# Side-chain replacements in a minibinder against an alpha-ribazole phosphatase family protein

The target was an alpha-ribazole phosphatase family protein from Chromatiales. The site lay toward its C-terminus and comprised a strand, short helical stretches and adjoining loops.

Target sequence: MRIATLMRHGATTQPGRYHGHSEVPLSGQGMEDMHAALSGPVFDRVISSPLQRCARFAEDYAHQHDIPITLDSDWIEISFGEWEGMSAHEIMDTSPKALKAFWRDPIHHPPPGGEPLADASKRIQKAWTRLPDVPRTLIVTHGGVMRLLFCRLMGLPLSDIWRVELNYVARMEFAIDETGERLRSFDSGRA

Starting 63-residue binder: MEEFLKSLSKDDSFAEQSKKVVKYFLENPGFNKDYTYKISENEDGKIEVTITDKKTGKTYIYR

Predicted starting complex, target first:
């Protein structure tokens, strides 16, 4: 049996905006919140999205605890294309039908120029199958990735992806064995 | 929501209880405006749900 703990990065310097592939820094408070959330057992491996809002924490944490770390681009956030850097409010002002279609049916209505959920699902599935054969792995990643994975592992329709509540520093933990994956804990994070 | 959490069958496993709780929160998105939640397995293999008020930080625990 292996345990995978997934953690969403903490608050960035530009909260409440769609940031996928674009870089935005992790805030000082976000960094502190992430460290405070991990007071339990030490991990055997750390895997992180290479985007700095994840990697900066993950590298600092792994160094502090002398844990091997891997940066894996299959754990990067879903690309939001033309909506990168915009808030939902700003998109609603300019493209309300497109935003509502995305929320209602994200499979068939990705953000303009964004990454289709099917493509994100394939890379996240590959990353999931590559999890190391060690007792405890920490995965530092993003809200969209965690929502997608949560829907798949919990048997929820992917159309519900944006209904999954994941605040900054949200965590989910799965036990993995020969029978499959089961949820051990879920923390919707900090406001 | 309190009535829902109190209505969870104690004969159900953690896995069954956690699926019901997840589904409840997906179907009741207004809750997420004011609260965060945590689902964990207690020492009896049963669900524990912690609700935290976003504004006050006050927590409520349901077993």
């Amino acid at each position: 049996m292996r345990i995978a703990t997934l953690m969403r990065h903490g608050a960035t310097t530009q909260p409440g905006r769609y940031h996928g592939h674009s870089e935005v820094p992790l805030s000082g408070q976000g960094m502190e919140d992430m460290h405070a959330a991990l007071s339990g057992p030490v991990f055997d491996r750390v895997i992180s999205s290479p985007l700095q809002r994840c990697a900066r924490f993950a590298e600092d944490y792994a160094h502090q605890h002398d844990i091997p770390i891997t940066l894996d681009s299959d754990w990067i956030e879903i690309s939001f294309g033309e909506w990168e850097g915009m808030s939902a409010h700003e998109i609603m002002d300019t493209s309300p039908k497109a935003l509502k279609a995305f929320w209602r049916d994200p499979i068939h209505h990705p953000p303009p120029g964004g990454e289709p959920l099917a493509d994100a699902s394939k890379r996240i599935q590959k990353a999931w199958t590559r999890l190391p054969d060690v007792p405890r792995t920490l995965i530092v990643t993003h809200g969209g990735v965690m929502r997608l994975l949560f829907c798949r592992l919990m048997g929820l329709p992917l159309s519900d992806i944006w209904r999954v509540e994941l605040n900054y520093v949200a965590r989910m933990e799965f036990a993995i064995d020969e029978t499959g994956e089961r949820l051990r804990s879920f923390d919707s994070g900090r406001a | 929501m309190e009535e829902f959490l109190k209505s969870l069958s104690k004969d159900d496993s953690f896995a069954e209880q956690s699926k019901k709780v997840v589904k409840y929160f997906l179907e009741n998105p207004g809750f997420n405006k004011d609260y965060t939640y945590k689902i964990s397995e207690n020492e009896d293999g049963k669900i524990e749900v912690t609700i935290t008020d976003k504004k006050t930080g006050k927590t409520y625990i349901y077993r």

All structures and binding effects were computed, not measured. Each variant was built on and compared with the best design so far, called the parent. Below, residues numbered 150 and above belong to the target, and all others to the binder.

## Helix 2 and the paired strands

The first variant combined S18L and I39V. Binder Ser18, in helix 2, grazed target Leu183, while Ile39, in strand 1, formed a backbone hydrogen bond with Phe186. The variant was predicted to be a poorer binder than the parent. Leu18 packed against Leu183 and Val39 kept the bond, so the contacts did not explain the decline.

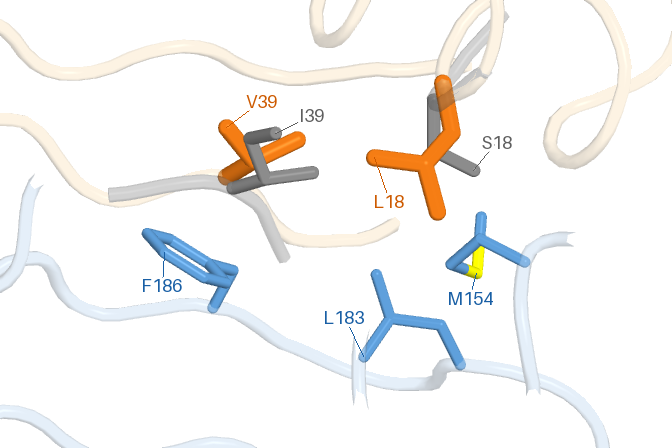
S18L and I39V near target Met154, Leu183 and Phe186, with old side chains gray, new ones orange and target residues blue. These views use one predicted model apiece and draw its polar contacts as dashes; the text goes by what most predictions agree on, which may be fewer bonds.

K19R and K54N altered a helix 2 lysine that brushed target Met154 and a loop lysine that rested on Ala191. With both adopted, the target was expected to be held far more weakly. Arg19 remained marginal, and the shorter Asn54 hardly reached Ala191, a modest loss that may explain only part of the effect.

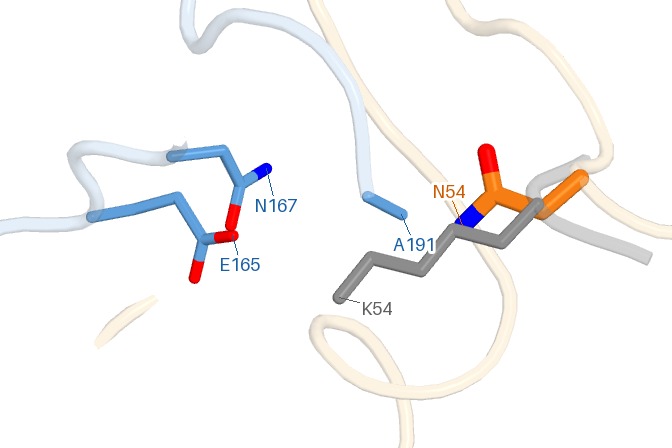
K54N with target Glu165, Asn167 and Ala191.

F14L and Y37N replaced two aromatic residues. Phe14, in helix 2, lay against target Arg184; Tyr37, in strand 1, packed on Phe186 and Ser188 and hydrogen-bonded to Ser188 through its backbone. The change seemed to hurt predicted binding severely. No reliable complex emerged, possibly because both smaller side chains offered too little packing surface.

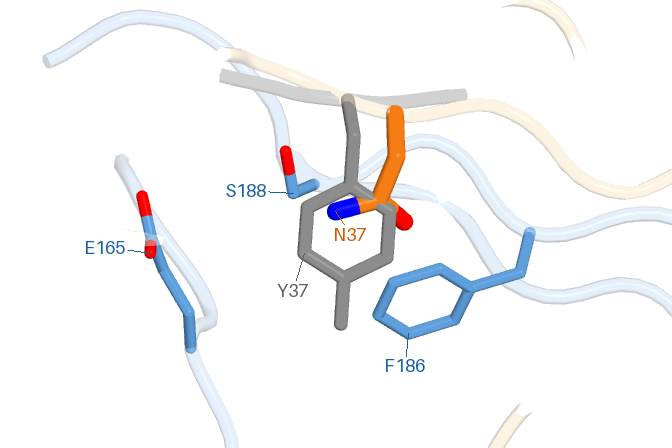
Y37N with target Glu165, Phe186 and Ser188.

Y37A removed the same tyrosine ring, and E41D shortened a strand 1 glutamate that formed a salt bridge with target Arg182. The modelled variant was likely a far poorer binder, again without a dependable placement. Alanine could not supply the ring's packing, and aspartate may have fallen short of the arginine.

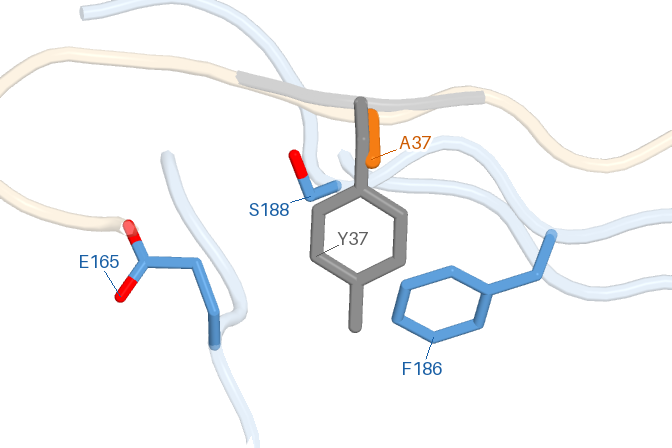
Y37A, laid onto the earlier design's pose, with target Glu165, Phe186 and Ser188.

## The patch around target Leu156 and Arg163

L26K and N32T affected Leu26, which packed from helix 2 against target Leu156, Arg163 and Val164, and Asn32, which met Glu165 from helix 3. The target was predicted to be held far more weakly, and the binder's position became uncertain. A plausible cause was the charge introduced at a largely nonpolar contact beside an arginine.

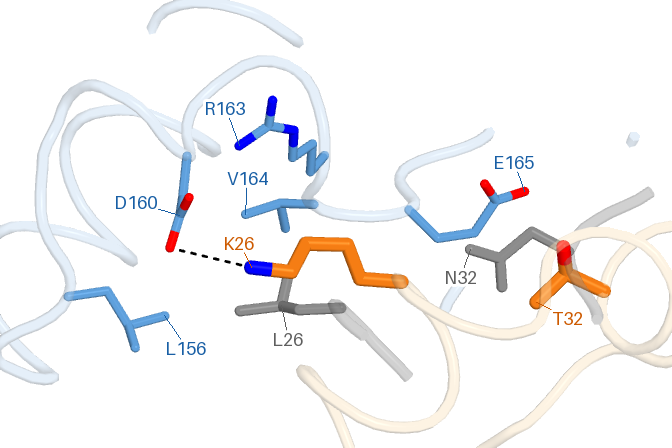
L26K and N32T with target Leu156, Asp160, Arg163, Val164 and Glu165.

L26I, N32W and Y37F revisited those two positions along with the tyrosine on target Phe186 and Ser188. Together they seemed to do little to computed binding. Ile26 touched Leu156, Asp160 and Arg163, Trp32 lay on Glu165, and Ile39 gained packing on Phe186. Phe37 preserved the tyrosine's contacts, suggesting that the hydroxyl was dispensable.

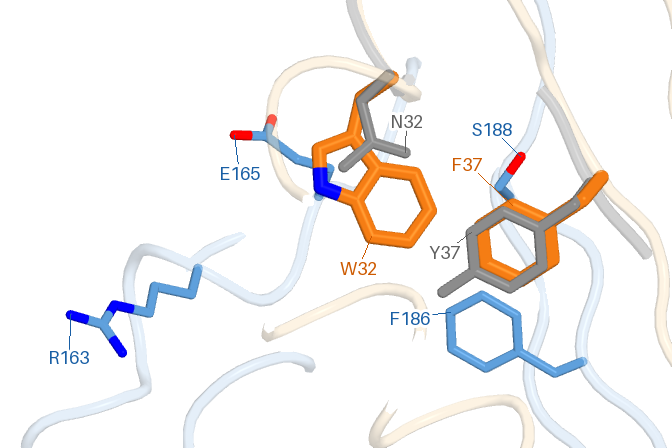
Y37F and N32W with target Arg163, Glu165, Phe186 and Ser188.

L26I was next paired with E27D, at a neighboring helix position without lasting target contact. This was likely a better binder, by prediction, and became the parent. Ile26 packed on target Asp160, Arg163 and Val164, while Asp27 stayed clear. Binder Lys23 gained a salt bridge to Asp160, and Lys19 reached Leu156 and the Gly155 backbone. The helix may have settled more favorably, though neither replacement could be credited alone.

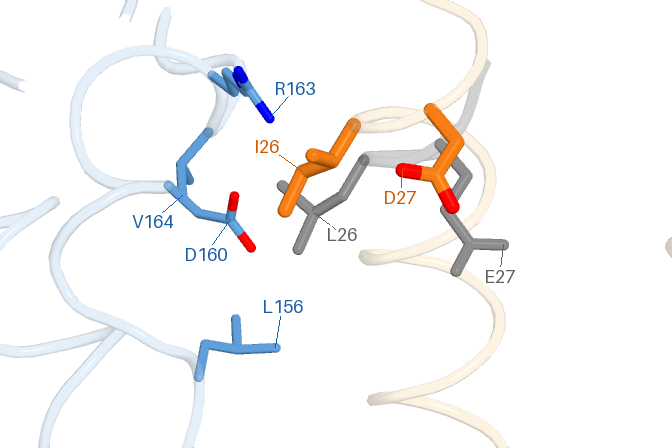
L26I and E27D with target Leu156, Asp160, Arg163 and Val164.

S9D changed a loop serine with no persistent target contact, and K23R changed the lysine paired with target Asp160. The target was expected to be held more tightly, and both were carried forward. Arg23 kept the salt bridge, perhaps aided by a guanidinium group well suited to carboxylates. Ile26 exchanged Val164 for Leu156, Glu41 gained a backbone hydrogen bond with Arg184, and Lys19 lost its recent contacts.

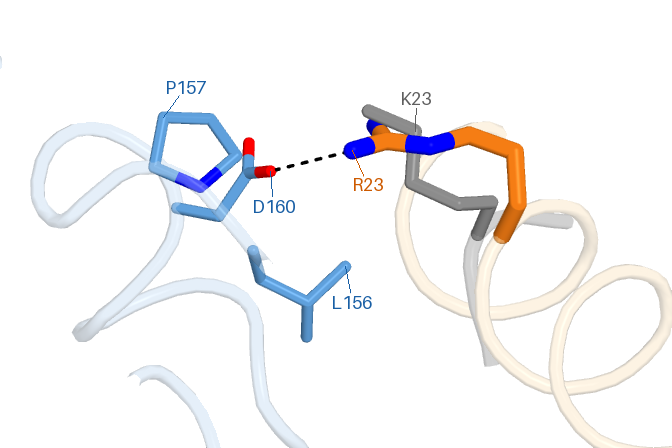
K23R with target Leu156, Pro157 and Asp160.

I26E and S40N replaced the isoleucine on target Leu156, Asp160 and Arg163 and a strand serine that skimmed Arg184 and Ser185. The pair seemed to hurt predicted binding greatly. No convincing arrangement was found; burying a carboxylate near Leu156 and Asp160 would probably be costly.

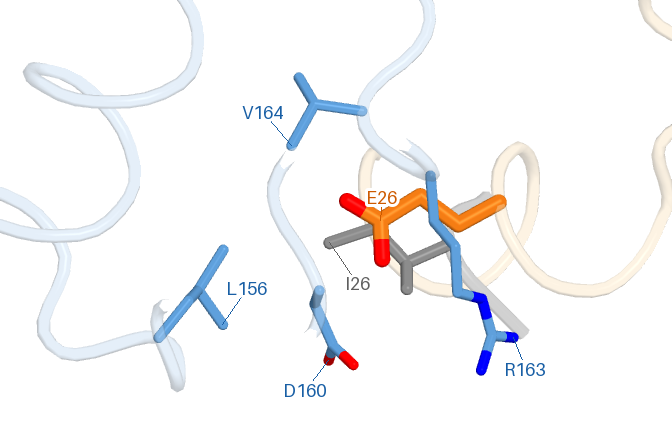
I26E with target Leu156, Asp160, Arg163 and Val164.

I26A trimmed that isoleucine, while I39L and E41V altered residues whose backbones bonded to target Phe186 and Arg184, respectively. The computed result was a far poorer binder. Ala26 reached only Arg163, and Val41 lost the backbone bond. New packing by Leu39 and Val22 on Phe186, and by Lys19 on Leu156, apparently could not compensate.

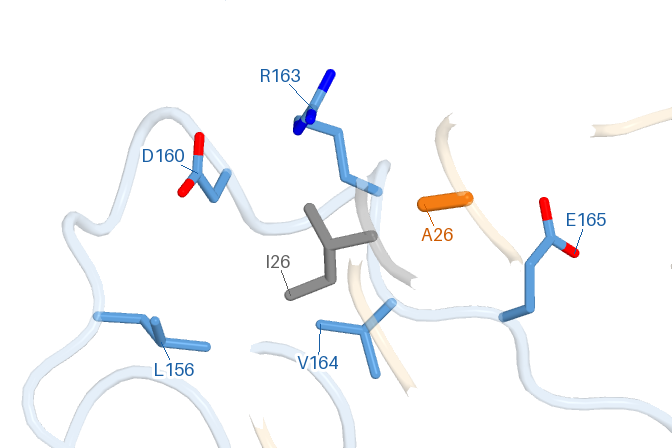
I26A with target Leu156, Asp160, Arg163, Val164 and Glu165.

## Strand 1 and its surroundings

T36M accompanied I39L at the Phe186 pairing. Binder Thr36 had only fringe contact with target Asn167, Ser188, Gly189 and Ala191. With these adopted, the target was predicted to be held more weakly. Met36 packed on Arg190 and Ala191, and Leu39 on Phe186, but Glu41 lost its backbone bond. Replacing two β-branched residues, which favor strands, may have outweighed the added contact.

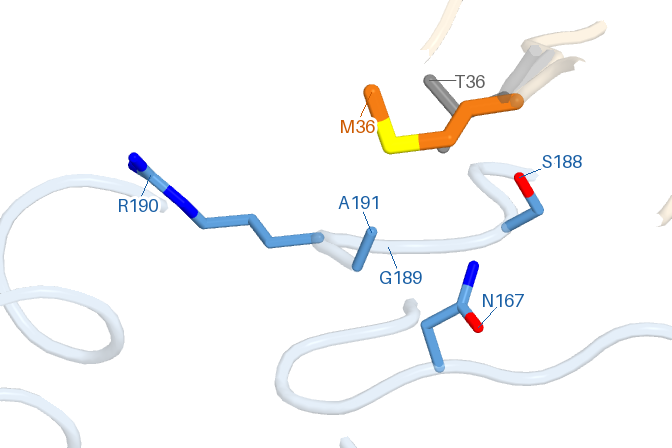
T36M with target Asn167, Ser188, Gly189, Arg190 and Ala191.

S18P and K19L, again with I39L, changed two helix residues that lightly touched target Met154, with Ser18 also near Leu183. The combination seemed very harmful to modelled binding. Pro18, Leu19 and Leu39 packed on Leu183, Leu156 and Phe186, respectively, but proline lacks a backbone NH and may have destabilized the helix.

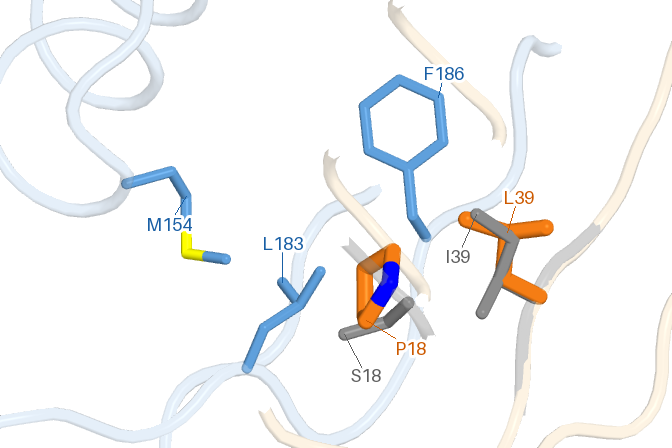
S18P and I39L with target Met154, Leu183 and Phe186.

F14W, Y37N and K54R replaced the phenylalanine on target Leu183 and Arg184, the tyrosine on Phe186 and Ser188, and the lysine on Ala191. A far poorer binder was predicted. Trp14 retained its packing, and Arg54 formed a salt bridge with Glu165 and a hydrogen bond with Asn167. Asn37 kept the backbone bonds but none of the ring's packing, the likeliest cost, although Glu41 also lost its bond.

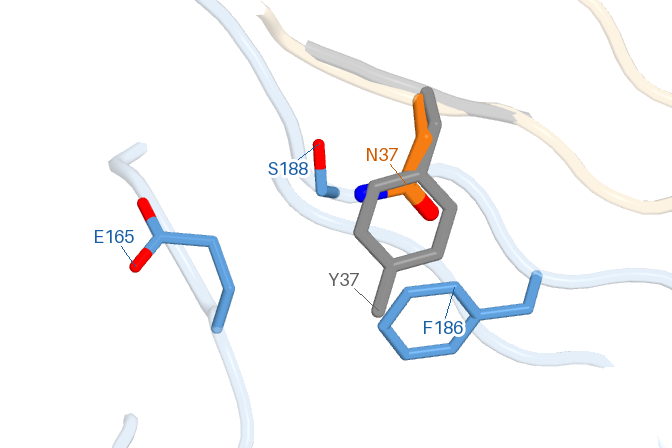
Y37N with target Glu165, Phe186 and Ser188.

## Helix 3 and neighboring positions

I26K, N32H and I39L changed the residues at the target's Leu156 patch, Glu165 and Phe186, respectively. The target was expected to be held far more weakly. Lys26 kept Arg163 and formed a salt bridge with Glu165, but left Leu156 and Asp160. His32 made no stable contact, while Leu39 packed on Phe186. The new ion pair was probably a poor substitute for nonpolar packing.

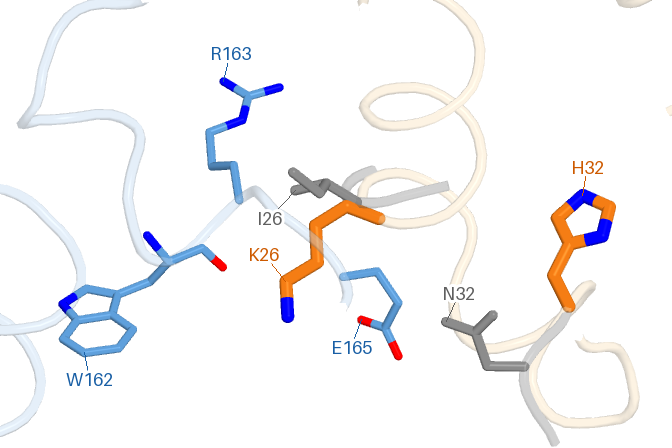
I26K and N32H, with the old binder laid onto the new pose, near target Trp162, Arg163 and Glu165.

K20A and D34I, in helices 2 and 3, replaced residues that did not consistently touch the target. They seemed to do essentially nothing to predicted binding and were not kept. Both new side chains stayed out of the interface, and Glu41 lost its backbone bond without evident cost.

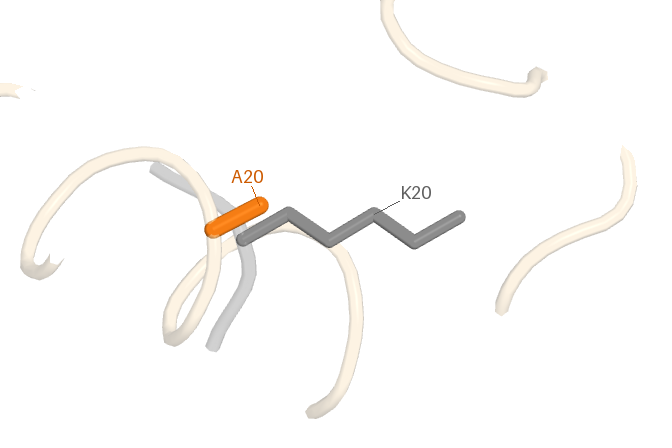
K20A, with no target residue close enough to be drawn.

D12L and F31N changed loop and helix 3 residues lacking regular target contact, and N32A shortened the asparagine on target Glu165. The variant was predicted to be a better binder and became the parent. Ala32 still met Glu165, the other two remained out of contact, and Phe14 lost its packing on Leu183. The contacts left the gain unexplained; an effect on the binder's own fold was possible.

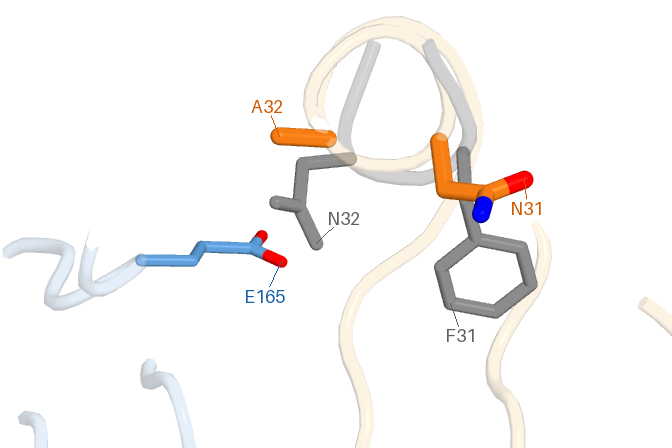
N32A and F31N with target Glu165.

K38D and S40Q altered a strand lysine lying on target Asp187 and the serine skimming Arg184 and Ser185. The computed hold on the target was far weaker. Asp38 placed a negative charge next to Asp187, making repulsion the probable cause. Gln40 remained marginal, Ile26 lost Leu156, and Tyr37 lost a contact it had made with Glu165, although Lys54 gained a salt bridge there.

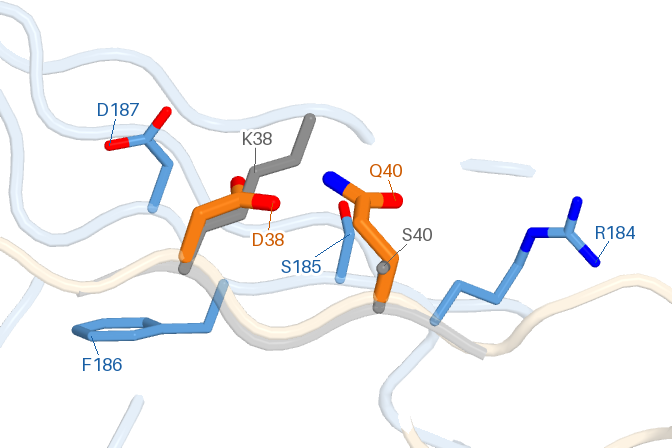
K38D and S40Q with target Arg184, Ser185, Phe186 and Asp187.

A32N restored asparagine at the Glu165 contact, and Y37Q replaced the tyrosine packed on target Glu165, Phe186 and Ser188. The change seemed to hurt predicted binding. Asn32 still touched Glu165, whereas Gln37 retained only its backbone bonds, again pointing to the missing ring.

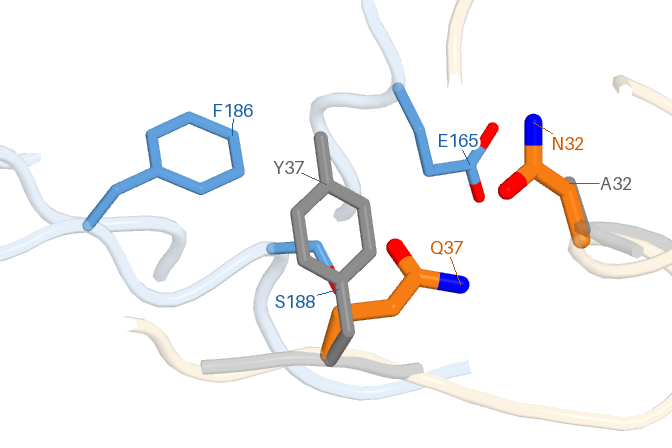
Y37Q and A32N with target Glu165, Phe186 and Ser188.

## What the target wants from a binder

The best design carried S9D, D12L, K23R, L26I, E27D, F31N and N32A. Its interface was confidently modelled, and it was predicted to bind far better than the starting design.

Final sequence: MEEFLKSLDKDLSFAEQSKKVVRYFIDNPGNAKDYTYKISENEDGKIEVTITDKKTGKTYIYR

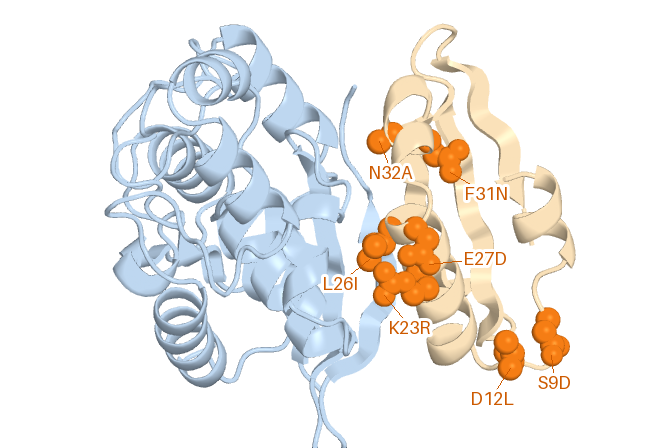
The final complex, with the target pale blue, the binder pale orange and side chains that differ from the start as orange spheres.

Because replacements always came in groups, individual preferences remained inferences. The predictions favored a binder strand paired with target Phe186 and Ser188 through the backbones of residues 39 and 37. They favored an aromatic ring at 37, isoleucine at 39 and lysine at 38, beside Asp187. On helix 2, they favored a branched nonpolar residue at 26 against Leu156, Arg163 and Val164, and a positive residue at 23 facing Asp160, arginine in the best design. Phe14 on Arg184, Val22 on Phe150, Ala32 on Glu165 and Lys54 on Ala191 completed the interface.

The predictions argued against charge or alanine at 26, loss of the ring at 37, an acid at 38 and proline within helix 2. Extra packing or salt bridges elsewhere did not rescue variants with those features.